# Design review: a minibinder against a Flavobacteriaceae DUF4251 protein

A phenylalanine on a β-strand of the target, a DUF4251 domain-containing protein from Flavobacteriaceae, lay against both a helix and a strand of the 77-residue starting minibinder.

Target sequence: MKTKLITTMVCLLITSILCGQTKAEERIIKEQSSEKQYLKIKEMVNSGAFRVDVKFVQPMGGSSINRYGDGYYLKISSKTVECNLPYFGEVHTSGYGNGRGIVLDATYENYEVNCKDKKQKIVIKFKANNELENYDIILTVFKNGNSSFSVQSINRNTISYSGKISSIS

Starting binder: QFDYKFKYEFDEDDDEDLEDMIEEFVLDFIDELPKENGEDEDVFLMLSEEGGKRFIHIFFPNEKAAEQFKAAFRRLQ

Here is the predicted structure of the unmutated complex.
Amino acid sequence: MKTKLITTMVCLLITSILCGQTKAEERIIKEQSSEKQYLKIKEMVNSGAFRVDVKFVQPMGGSSINRYGDGYYLKISSKTVECNLPYFGEVHTSGYGNGRGIVLDATYENYEVNCKDKKQKIVIKFKANNELENYDIILTVFKNGNSSFSVQSINRNTISYSGKISSIS
Amino acid sequence: QFDYKFKYEFDEDDDEDLEDMIEEFVLDFIDELPKENGEDEDVFLMLSEEGGKRFIHIFFPNEKAAEQFKAAFRRLQ
């Protein structure tokens, strides 16, 4: 009688331990998968050759604007930035051609990459200019390839963009 | 189509840990969202700043995804 009761209690204890181990294993697998995603993003960013295809635009003081599929982008390759971006907002210093989108094909400057490994995201900052304006750009790349960046110029209200990063083969 | 939106405003004094928690919550939601056709319109996350205030914007491909997120987000709060 005592032997059957002890055997039953031991079986219950073993079952509880196994269930706890299974949940811990699931958490470890998820963490390893998340780290794999982030390492792929780090490799892409560190290659210095990638593009962000723009999906959404957030102007200052306005509603978000859907530009999915419209072909707007930010591209980094070698020591250059190339972009074609829509603009919505106030332009403070006018010349002929102001109020158009933001177009760059230039050597970037002050290129800084901050890999926030514990947070599994990368923050990239640089400066670039065209014949009209100087721009400060801050780009945040998340582990799933979602990317958000802002474009700042003393000549315009700051504007934000969101899209998806991909490698340039 | 990305017609469904959610906007979250951080308080002026909110710290980076809260921002990271909200970002992680959104990314986990995206990872767990079912893919109906395999090539889909994803949920998109955007960061913005206006007047010293910081915002997270989330764009959903449909109302179902937006409502699922809002329900999950209420439980977080």

That residue, target F142, met the binder's helix 1 and strand 2. The helix also faced several target lysines, while strands 2 and 3 reached target F56 and Q58. All structures and outcomes were computed, with each change judged from a predicted interface and nothing measured. Every mutant was built on the current lead, initially the starting binder, and its changes were carried forward only if it became the new lead.

## Strand 2 and its flanking contacts

The first mutant combined K5R and M46Y. Binder K5 had hydrogen-bonded to the backbone of target S64, and M46 had nestled among target F56, V57, Q58, S160, Y161 and S162. The predicted binding outcome, compared with the current lead, was a large loss. R5 rested against target S64, while Y46 left target F56, V57 and Y161, and binder L45 lost its backbone bonds to target N146 and S162. The tyrosine was probably too bulky to let the strand lie flat.

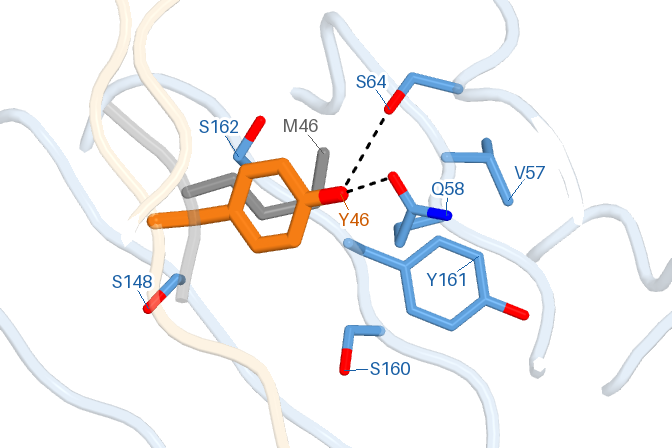
Binder M46Y near target V57, Q58, S160 and S162, with the old side chain gray, the new one orange and target residues blue. Each close-up shows one of several predicted models, with close polar atoms joined by dashes; only those that persist from model to model count as bonds in the text.

D20M, L27V and I30V altered helix 1, where D20 had formed salt bridges with target K119 and K121, L27 had touched target F142, and I30 had grazed target N144. With these applied, modelled binding was reduced. M20 kept only an uncharged contact with target K119, V27 shifted to target K143 and N144, and V30 made no lasting contact. Lost charge pairing or thinner cover over target F142 may have contributed.

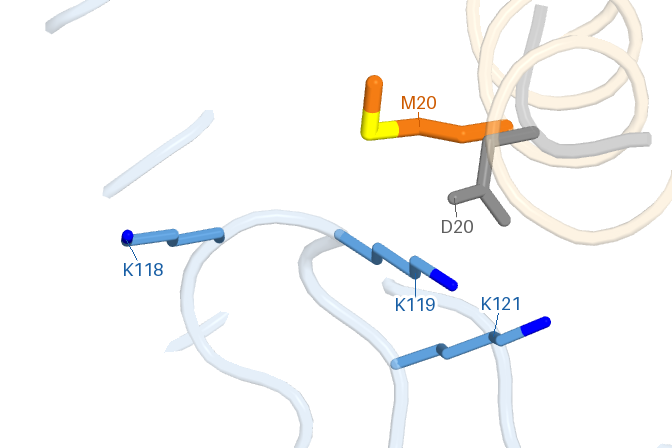
Binder D20M beside target K118, K119 and K121.

D42Q, H57Q and F59V replaced a loop aspartate paired with target K164, a histidine hydrogen-bonded to target Q58, and a phenylalanine lying against target F56 and S64. Recognition of the target was predicted to continue essentially unaltered. Q42 let go of the target, but Q57 kept the hydrogen bond and V59 still reached target F56, which perhaps sufficed. The current lead stayed.

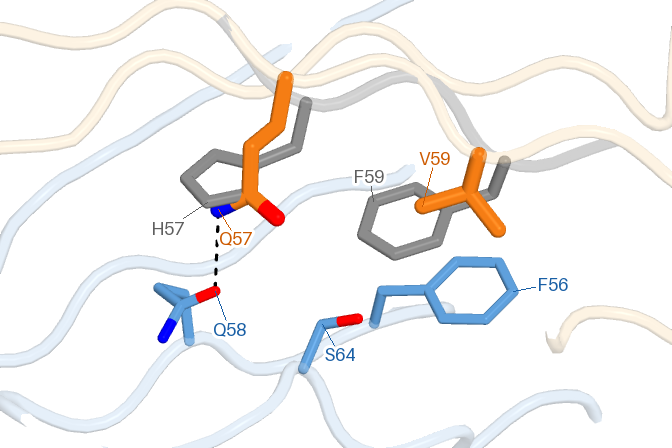
Binder H57Q and F59V with target F56, Q58 and S64.

The next mutant carried D20Q, L47M and E50L. Binder D20 had paired with the target lysines, L47 had fitted against target T140, F142 and S148, and E50 had touched target M60 while bonding to the backbone of target G61. The computed outcome was a loss. The side chain of M47 retained only target F142, Q20 formed no salt bridges, and L50 exchanged its hydrogen bond for contact with target T158. Any of these could have been responsible.

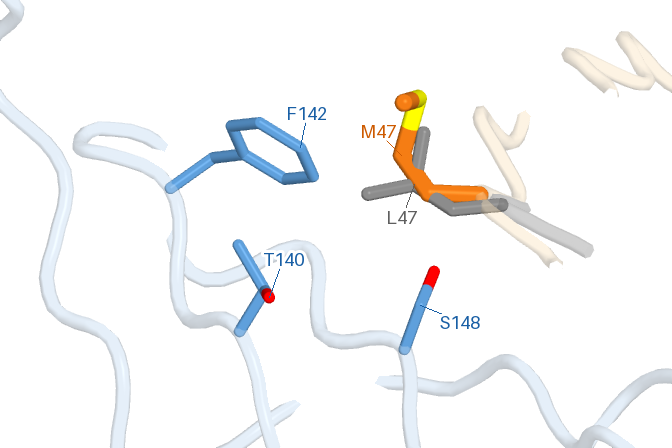
Binder L47M with target T140, F142 and S148.

M46N, E50M and H57T changed the methionine lying between target F56 and S162, the glutamate bonded to target G61, and the histidine on target Q58. With these in place, binding was expected to weaken. N46 hydrogen-bonded to target S160 and S162 but gave up most of the packing, M50 lost the backbone bond, and T57 scarcely reached target Q58. The new polar bonds apparently could not make up the difference.

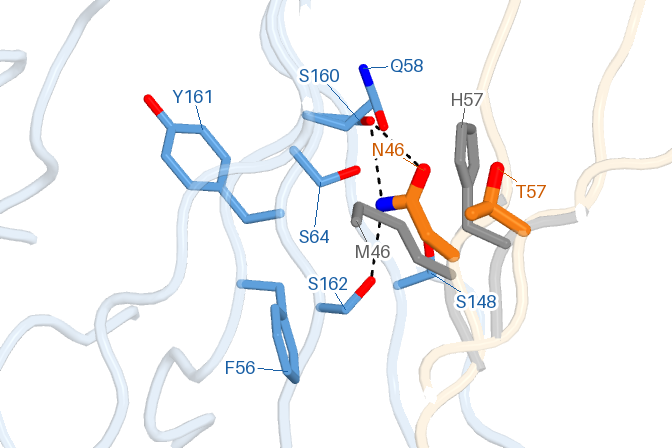
Binder M46N and H57T near target F56, Q58, S160 and S162.

## The surfaces around target F142 and F56

E23D came with E41K. Binder E23 had paired with target K121 and leaned on target F142, whereas E41 had no stable partner on the target. Recognition was predicted to deteriorate. D23 kept both interactions, K41 remained unengaged, and binder D17 replaced E16 in pairing with target K119. These contacts did not explain the decline.

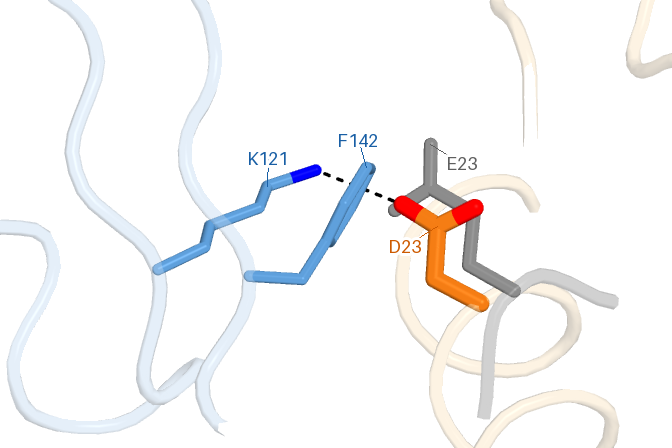
Binder E23D beside target K121 and F142.

D42M, F44Y and L45V clustered at the start of strand 2. Binder D42 had paired with target K164, F44 had covered target K55, F56 and G163, and L45 had touched target F142. The modelled result against the current lead was a loss. Y44 and V45 kept their predecessors' partners, M42 lost the salt bridge, and the side chain of binder L47 slipped off target S148. Since that salt bridge had earlier seemed dispensable, a subtly poorer fit along the strand was plausible.

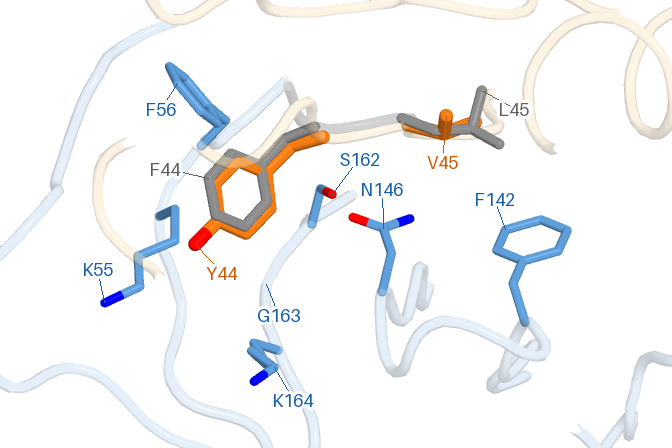
Binder F44Y and L45V with target K55, F56, F142 and G163.

E23K and L47Q replaced two binder neighbours of target F142, the first also paired with target K121 and the second touching target T140 and S148. With both applied, predicted binding fell. K23 put a positive charge near target K121, and Q47 hydrogen-bonded to target T140, but neither contacted the phenylalanine. Charge repulsion and lost nonpolar packing were both likely costs.

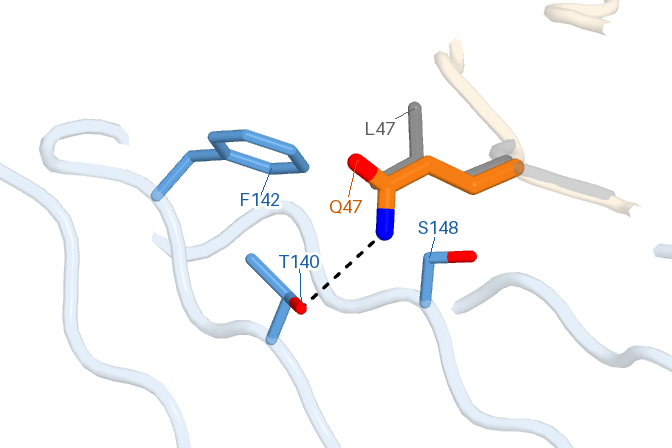
Binder L47Q with target T140, F142 and S148.

F44L was combined with M46Y, at two binder positions that had shared target F56. Recognition was expected to deteriorate sharply. L44 no longer reached target G163, Y46 moved off target F56, and binder L45 again lost its backbone bonds to target N146 and S162. The same disruption in both M46Y mutants pointed to the tyrosine, although it was never tested alone.

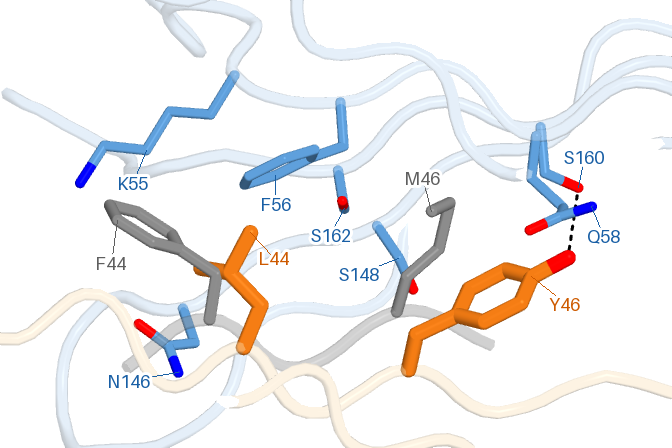
Binder M46Y and F44L near target K55, F56, Q58 and S160.

F2Y and M46L also changed two binder contacts of target F56, one in the N-terminal loop and one in the middle of strand 2. The predicted binding outcome was a gain, and this mutant became the current lead. L46 preserved most of the methionine's packing, binder Y2 and F44 both reached target Y68, and binder L47 added a backbone bond to target S160. A compact leucine may have seated the strand better, though either change could have supplied the benefit.

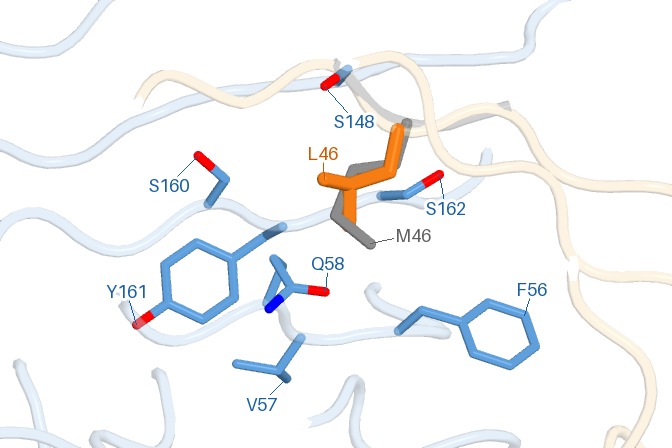
Binder M46L among target F56, Q58, S160, Y161 and S162.

L45F and S48L were made on that new lead, in which L45 touched target F142 and S48 only brushed target Q58 and S160. With these applied, computed binding was reduced. The larger side chains met target N146 and Q58, respectively, but binder L46 left target F56 and binder L47 lost its bond to target S160. The added bulk probably displaced neighbouring parts of the strand.

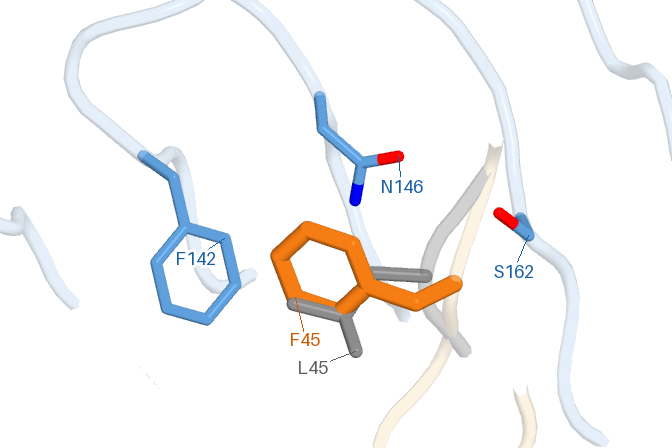
Binder L45F with target F142, N146 and S162.

D20I and L45M replaced the aspartate bridging target K119 and K121 and the leucine beside target F142. Recognition was predicted to stay about the same, and neither change was kept. I20 lay against both lysines, while M45 preserved the leucine's packing and backbone bonds. The salt bridges at binder position 20 thus looked replaceable, perhaps by contact with the lysines' hydrocarbon stems, unless M45 masked a cost.

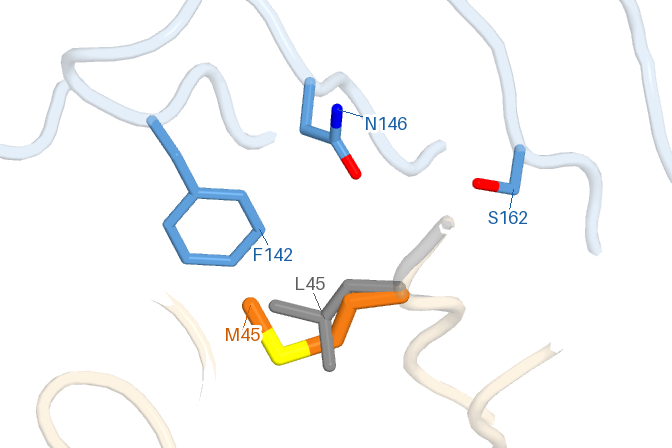
Binder L45M with target F142, N146 and S162.

E23Y, F44V and F59Q spanned both surfaces. Binder E23 had paired with target K121, F44 had covered target K55, F56, Y68 and G163, and F59 had met target F56 and S64. The modelled outcome was a heavy loss. V44 retained only target F56, Y23 kept contact without the salt bridge, and Q59 hydrogen-bonded to target S64. Binder Y2, L27 and L46 also shed contacts. Removing the broad ring at position 44 was a likely cause, although the other changes may have shared the blame.

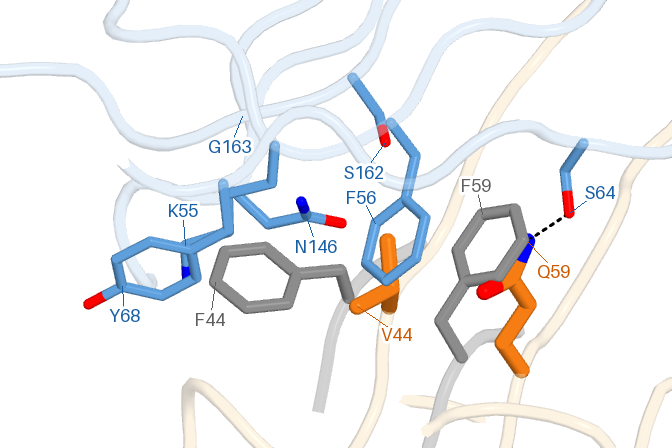
Binder F44V and F59Q near target K55, F56, S64 and Y68.

## The target's loops and Q58

L27I, L45M and E50D changed two leucines touching target F142 and the glutamate at target M60 and G61. With these applied, predicted binding was enhanced, and all three passed into the current lead. I27 held target F142 while adding target K143 and N144, and M45 and D50 kept the existing interactions. Binder D28 gained a salt bridge to target K143, binder V43 a backbone bond to target N146, and binder L46 a contact with target V57. Closer engagement of the target loop at K143 may have helped, but no change was isolated.

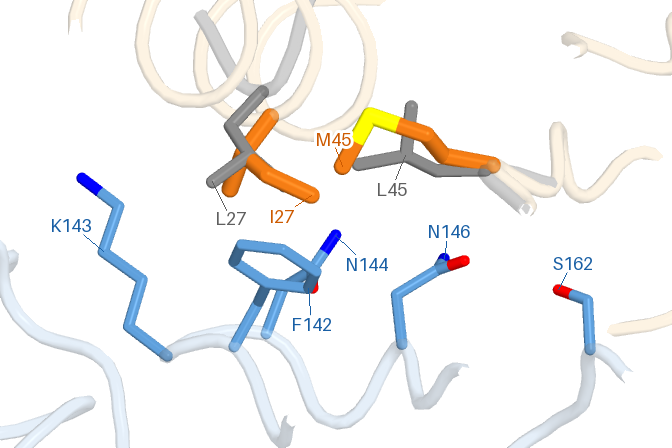
Binder L45M and L27I with target F142, K143, N144 and N146.

V26M, D28N and H57Y followed. Binder V26 had made no persistent target contact, D28 had paired with target K143, and H57 had hydrogen-bonded to target Q58. Recognition was expected to worsen. M26 stayed off the target, N28 reduced the salt bridge to a hydrogen bond, and Y57 touched target Q58 without bonding. Binder E32 also parted from target K30, so weaker charge pairing along the helix was a possible cause.

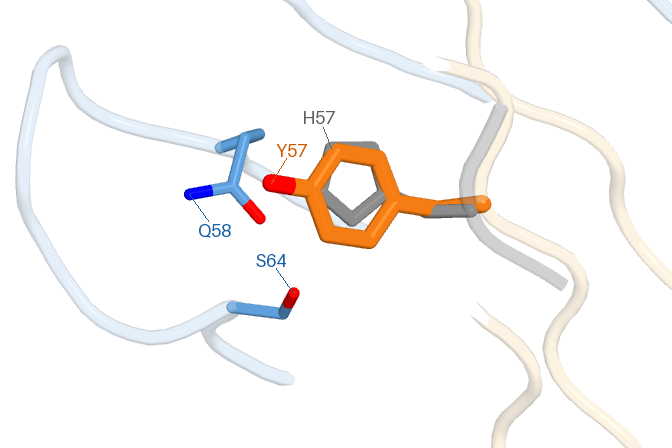
Binder H57Y beside target Q58 and S64.

H57Y was also paired with G51R, changing the histidine at target Q58 and a loop glycine with no regular target contact. The predicted binding outcome was a wash, leaving the current lead in place. R51 only skimmed target M60 and G61, Y57 again lacked the hydrogen bond, and binder K5 gained one to target S64. Tyrosine therefore seemed tolerable here, suggesting that the previous loss came from V26M or D28N.

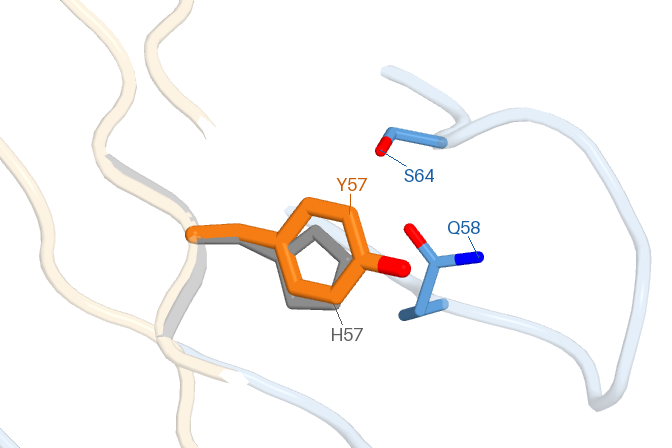
Binder H57Y with target Q58 and S64.

## The whole interface

The best design carried F2Y, L27I, L45M, M46L and E50D. It was predicted to bind better than the starting binder, with a confidently modelled interface.

Final binder: QYDYKFKYEFDEDDDEDLEDMIEEFVIDFIDELPKENGEDEDVFMLLSEDGGKRFIHIFFPNEKAAEQFKAAFRRLQ

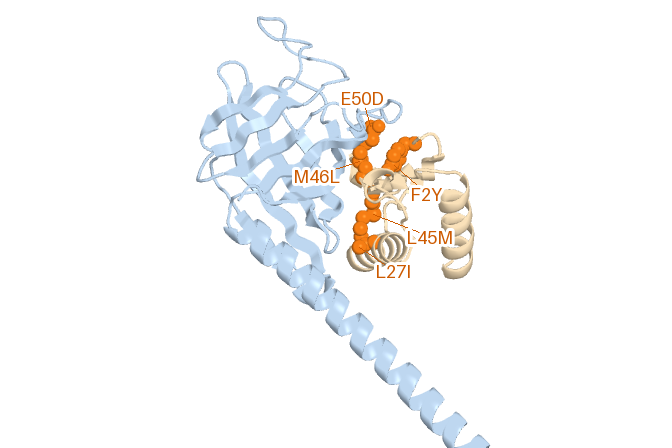
The final complex, with the target pale blue, the binder pale orange and side chains that differ from the start as orange spheres.

The predictions favored an interface carried by binder positions 44 to 47, with backbone bonds to target N146, S148, S160 and S162. They preferred phenylalanine at 44 over target F56, methionine or leucine at 45, a moderately sized aliphatic residue such as leucine at 46, and leucine at 47 against target T140 and F142. Around that core, they favored tyrosine at binder position 2, glutamate at 23, isoleucine at 27, and acidic residues at 28 and 50, facing target K143 and the backbone of target G61. Binder positions 20, 42, 57 and 59 appeared more permissive.

The changes to avoid, by these predictions, were above all tyrosine at 46 and a smaller side chain at 44, followed by polar residues at 46 or 47, crowding at 45 and 48, and a positive charge facing target K121. Because every mutant combined changes, each of these preferences remained an inference.